Q: The target is a bacterial FHA domain-containing protein: MKLTKCASGHFYDADKYPECPYCNTGLQTDSSIVRSGAAEENPEETPVEPAVPAAAPAGPVAGWLVVLDGEAKGRDLRLGVGRTFLGLNKDGTPVTLSADAPLSLRQAVLVYDGEAKTYTLLPGSSQELCYLGDTALLEPQELAGEETLRLGTATLKFVPFCGPDFSW

The starting binder is a nanobody: EVQLVESGGGLVQPGGSLTLSCAASGSISRIYNMAWYRQAPGKKRELVAEIFPLDFPYYMDSVKGRFTISRDNAKNSVYLQMNSLRAEDTAVYYCAADITDLDGESSEHWGQGTLVTVSS

The two are predicted to dock like this:
């Protein structure tokens, strides 16, 4: 993997793609709607909020992400059927975000599809990357169970509740 | 300023089909996720379908197999192909998108909605 940031701010694997696969820039940039060269520094100055909007997923439990290290060690994040939005509190601890939370906070999305019985981890819209093991999460990845994720400095273990022997 | 504009709503008979379109315009650096929501009278707005980077779709259970979400990144557009429509699909459909503007500010933007009525 060659982690690369394009001029529009997308992260992608330059070993896999010769150009950014996420850009909307080609034709629209040529139509002078968007100027190229807005290469700003990484947005370290995200909006400061006293607390991030958090919500436990509605509906039945699909699994957990269990924090393995740091100040939040031993805490779990409950995963529901459908989408679970993942990010960090102001203090750097992992949290499940409400659907109303600012998009800059969503580092990853975990999707449990109850019909397909699959767990898929998706990159979020935040500039802060989630890692699956040692690999930056740049594309949808199906999870089998027991994978390790990293959000900021926190390491989490994925524990599915549903599988071949149980589903809702 | 960023704007999302929906189109393609209308009156259709049960079992019929419609294609909804939504185009994003304005000061856009990046569009990450695009989604369709709907709201029937007296009900909460609910997610219908969402398309994530590299065209990964997600659907609510009641529309899976009947609806198909797709996007055209060159046109900053998202589409919802709705087949086998039922009376329960009657709602105002809203487009939403996760957009980073030219100043680097990221936010969720919403369209004004397009009405879909399924009636005989």

Where do they meet?

A: With residues numbered sequentially, not by an antibody scheme, the binder's CDR2 covers target strand residues V109, V111 and L122. CDR1 reaches target P123 to S125, and CDR3 meets target L103. Binder E50, K64 and D98 form salt bridges with target R83, D113 and R106, respectively. Every structure and outcome here is computed, not measured.

Q: Does L54F strengthen or weaken the complex?

A: It strengthens the predicted complex and becomes the working design. In CDR2, leucine lies against target P21, Y22, E139 and P140. Phenylalanine keeps all but P21, and the binder shifts, its N73 hydrogen-bonding to the target's T25 backbone. A ring probably fits better against tyrosine and proline.

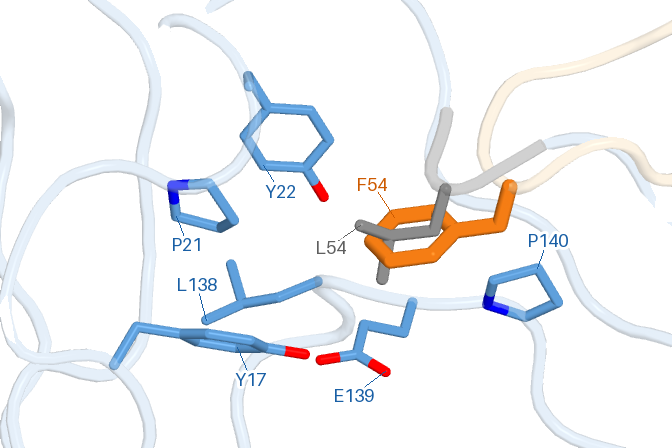
L54F near target Y22, E139 and P140, with the old side chain gray, the new one orange and target residues blue. Here and below, any dashes link polar atoms that lie close in one sampled model; a bond that most other predictions lack is treated as absent in the text.

Q: Will F54L with L102E let the binder engage more strongly?

A: No, less strongly, by prediction. Binder position 54 loses target Y22, while in CDR3 a leucine that grazed target D30 becomes a like-charged neighbor. Both could hurt, and neither is kept.

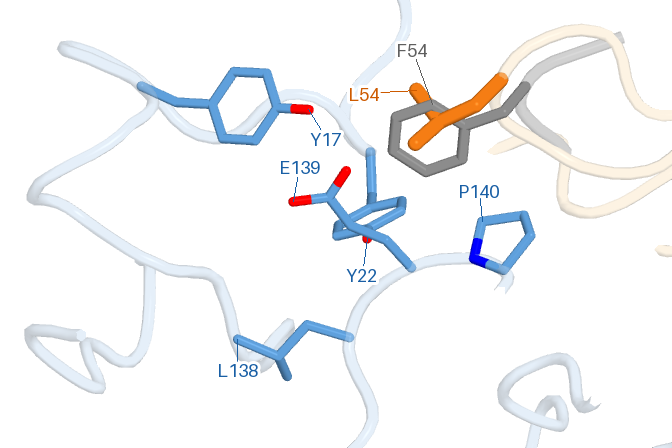
F54L beside target Y22, E139 and P140.

Q: Claim: G26N with F54K binds about as well as the working design. True or false?

A: False; it is predicted to bind far worse, with no reliable placement. Binder G26, in CDR1, has no stable contact to lose, so replacing the ring with a charge is the likelier cause, though this step cannot separate them.

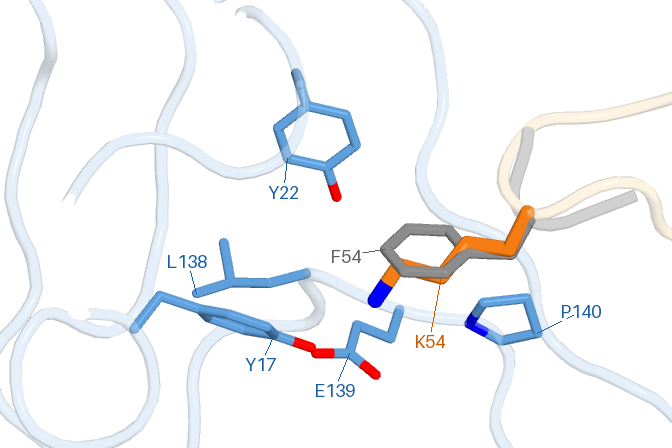
F54K, laid onto the earlier pose, near target Y22 and P140.

Q: Before I order F54G, does it hurt binding?

A: Yes, predicted binding suffers greatly, and the binder's placement is uncertain. Glycine leaves no side chain to cover target Y22 and P140, and may loosen CDR2.

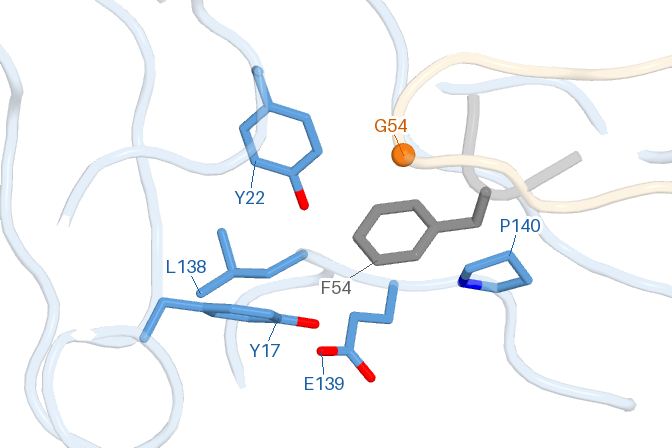
F54G beside target Y22, E139 and P140.

Q: Does R30W strengthen or weaken the complex?

A: It does neither in the prediction, so arginine stays. This CDR1 residue only brushes target H10, L27 and Q28, and tryptophan finds no lasting partner, so its bulk apparently goes unused.

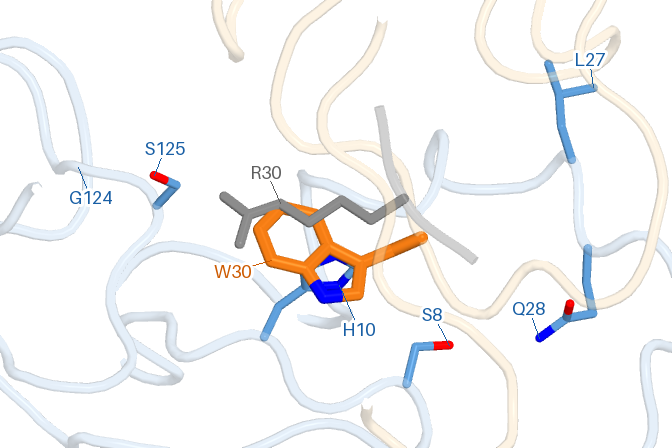
R30W near target H10, L27 and Q28.

Q: Will F54V make the binder engage more strongly?

A: No, far less strongly in the model, which gives no dependable pose. Valine is hydrophobic but probably too short to span target Y22 and P140. Phenylalanine stays.

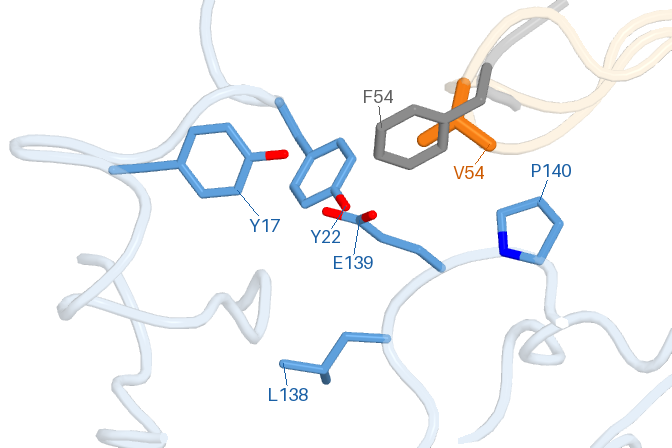
F54V beside target Y22, E139 and P140.

Q: True or false: S106Q leaves binding about the same?

A: False; predicted binding improves, and the mutation is kept. Serine in CDR3 touches target L103, whereas the longer glutamine also reaches its helical neighbor S104. That reach may outweigh losing binder N73's bond to target T25 as the pose moves.

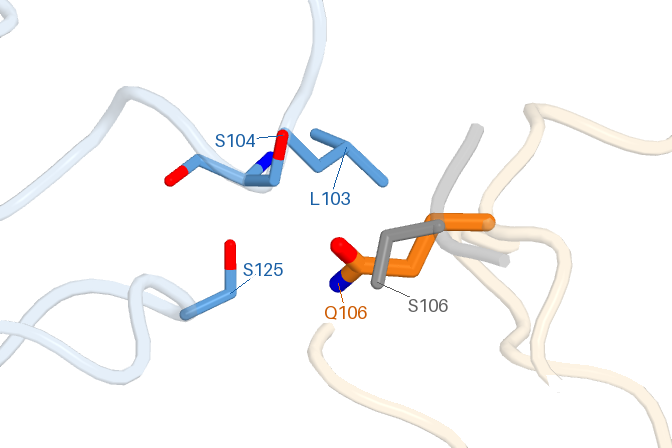
S106Q near target L103, S104 and S125.

Q: Before I order R30N with Y58L, does the pair hurt?

A: No, it is predicted to help, and joins the working design. Binder position 30 trades target H10 for T29. In CDR2, leucine keeps target G82 and V111 but releases R83. The binder resettles, with its P53 on target G26 and L27 and its F54 backbone bonded to that of target T25. This fit may explain the gain, which cannot be assigned to either mutation.

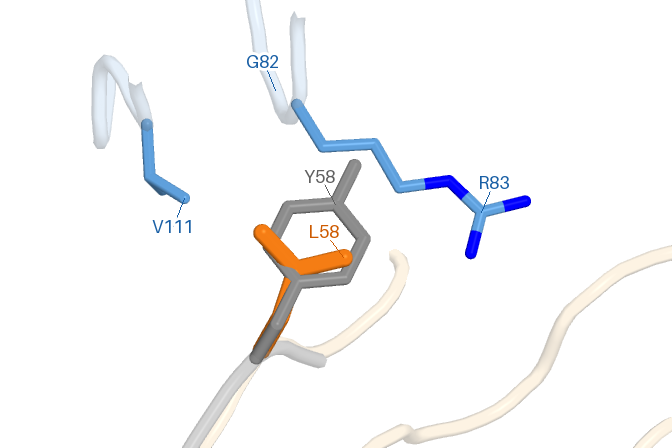
Y58L beside target G82, R83 and V111.

Q: Does G104L strengthen or weaken the complex?

A: It weakens the modelled complex and is dropped. The CDR3 glycine skims target I33, while leucine holds nothing steadily. The binder shifts and CDR2 loses its new contacts along target T25 to L27, suggesting an indirect cost.

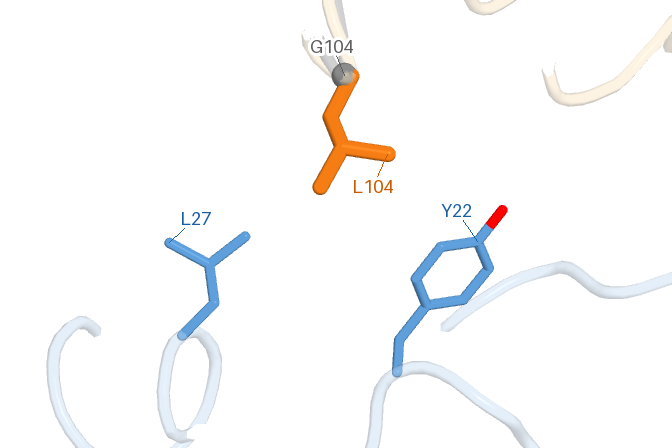
G104L, with the old binder laid onto the new pose, and target Y22 and L27.

Q: Will I31S let the binder engage more strongly?

A: No, weaker binding is predicted, so isoleucine stays. Its light contact from CDR1 to target G26 disappears. Binder S29 and N30 gain hydrogen bonds to target S8 and H10, but these apparently cannot replace the CDR2 contacts again lost along target T25 to L27.

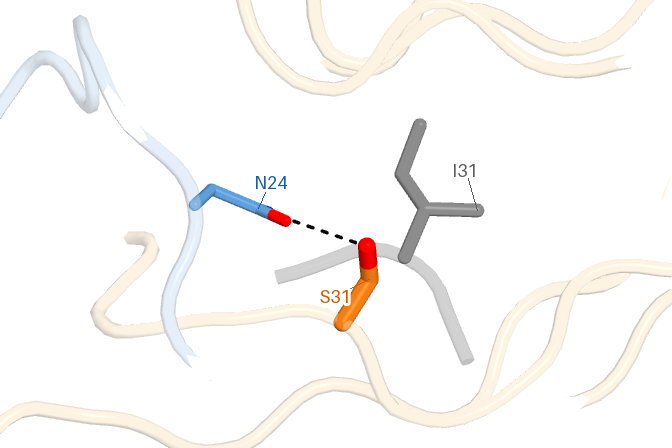
I31S with target N24.

Q: Claim: L102S with S107Y matches the working design. True or false?

A: False; this CDR3 pair is predicted to bind worse and is left out. Serine gains only a faint touch on target I33, and position 107 still just grazes target L103. CDR1 gains backbone bonds to target G26 and L27, but binder F54 loses target T25, which may matter more.

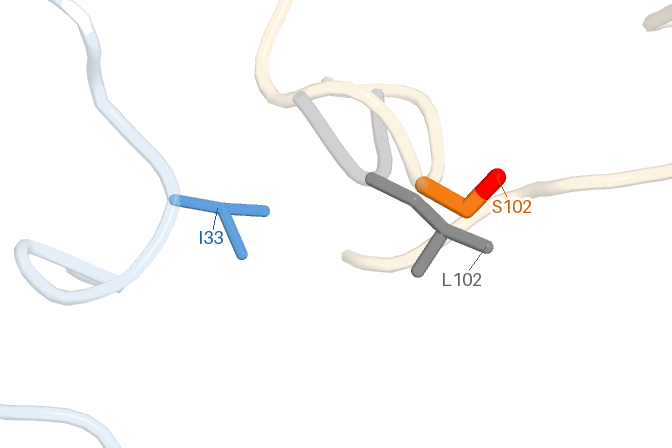
L102S near target I33.

Q: Before F54Y with Q106S goes on the order sheet, does it hurt binding?

A: Yes, predicted binding suffers badly. Tyrosine keeps most of the ring's contacts but loses target L138 and the backbone bond to T25. Serine gives up the hydrogen bonds glutamine now makes to target Q28 and the S125 backbone. Undoing S106Q plausibly costs something, so the added hydroxyl's share is unclear.

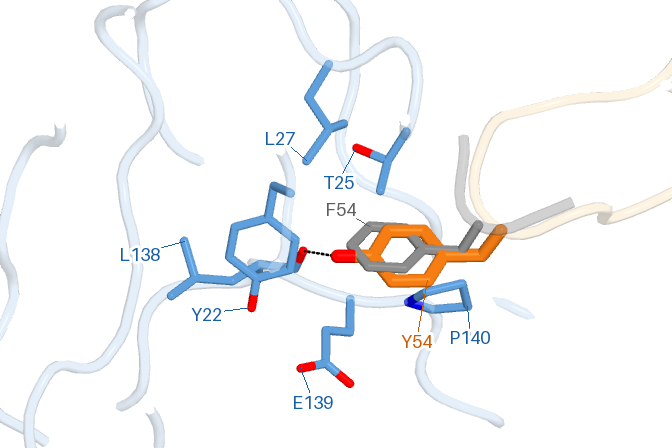
F54Y among target Y22, T25, L138 and P140.

Q: Does N30Y with L58F strengthen or weaken the complex?

A: It weakens the predicted complex, so neither is adopted. Tyrosine loses target T29. Phenylalanine adds target R83, yet the binder moves and CDR2 loses contacts along target T25 to L27. Either larger side chain could be responsible.

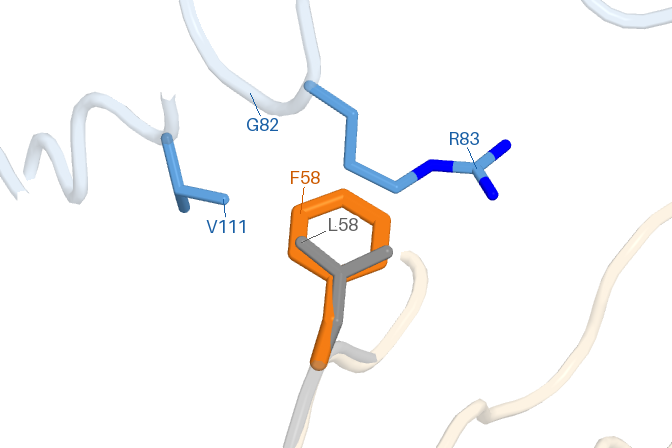
L58F, with the old binder laid onto the new pose, near target G82, R83 and V111.

Q: Will S29W with N33S let the binder engage more strongly?

A: Yes, far more strongly by prediction, and both CDR1 mutations enter the working design. Where serine hardly reaches target T29, tryptophan hydrogen-bonds to it and rests against T29, I33 and V34. Binder framework residues Y37 and L47 also pick up target R83. Burying hydrophobic surface is a plausible cause, though binder position 33, without stable contacts before or after, could contribute indirectly.

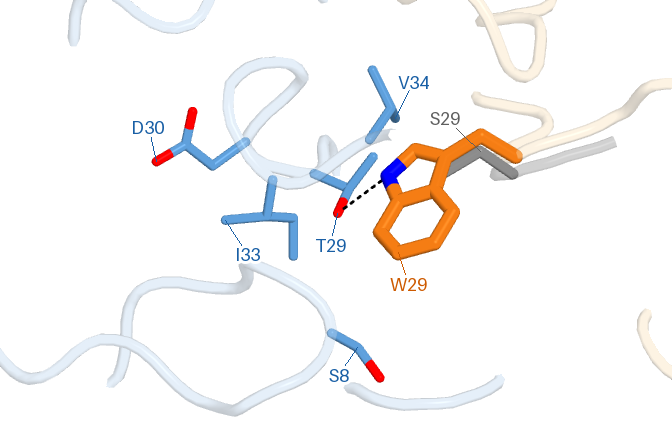
S29W near target T29, I33 and V34.

Q: True or false: G104Y and the working design bind about equally?

A: True, as modelled, so glycine stays. Glycine brushes target S31 and V34, and tyrosine merely brushes I33 and V34, seemingly burying little.

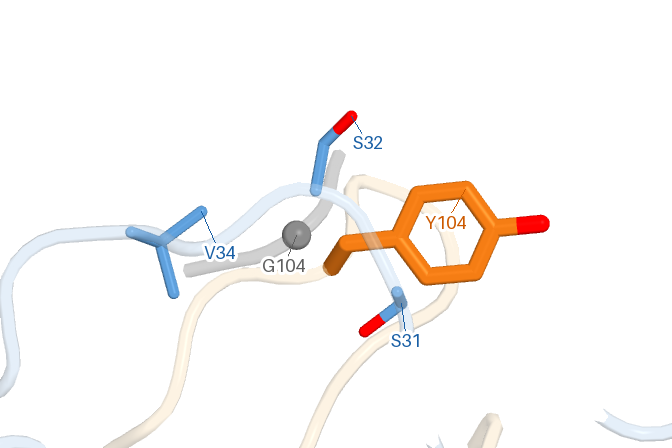
G104Y near target S31, S32 and V34.

Q: Before I order L58Y with Q106E, does that hurt binding?

A: Yes, a large loss is predicted. Leucine now touches only target R83, and tyrosine adds G82 and V111. Glutamate exchanges the bond to the target's S125 backbone for bonds to Q28 and the S104 backbone. These added contacts do not explain the drop. Binder F54's lost bond to target T25, or the new negative charge, might.

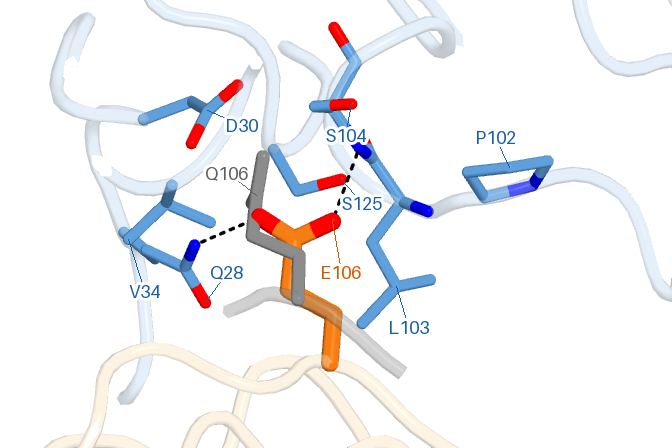
Q106E near target Q28, L103, S104 and S125.

Q: Which design comes out best overall?

A: The one carrying S29W, R30N, N33S, L54F, Y58L and S106Q, confidently modelled and predicted to bind far better than the start: EVQLVESGGGLVQPGGSLTLSCAASGSIWNIYSMAWYRQAPGKKRELVAEIFPFDFPLYMDSVKGRFTISRDNAKNSVYLQMNSLRAEDTAVYYCAADITDLDGEQSEHWGQGTLVTVSS

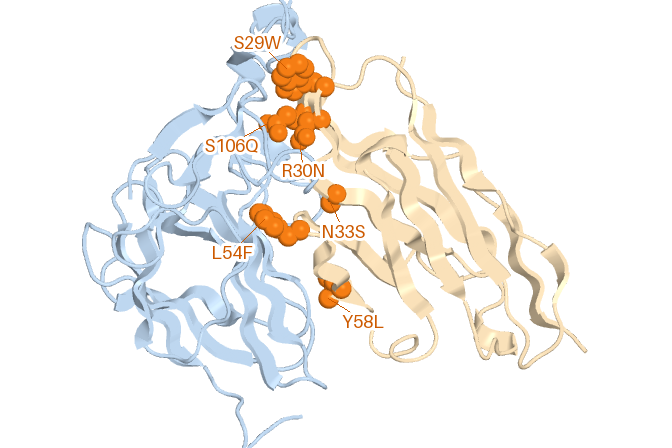
The final complex, with the target pale blue, the binder pale orange and side chains that differ from the start as orange spheres.

Q: What does this target want from a binder?

A: The predictions most clearly favor phenylalanine at binder position 54, against target Y22 and P140, and a long, neutral glutamine at 106, beside target L103. They also favor binder W29 on target I33 and V34, along with binder S33, N30 and L58, though these are judged only in pairs.

Around them, binder F52 and F56 cover the target's hydrophobic strand residues, binder Y32 holds the target's P123 backbone, and binder E50, K64 and D98 supply complementary charges, though no step tests these.

The predictions argue against small side chains at binder position 54, serine at 31 and leucine at 104. Paired mutations also cast doubt on lysine or tyrosine at 54, aromatics at 58 and acids at 102 or 106. Extra contacts tend not to pay when they cost CDR2 its backbone bond to target T25.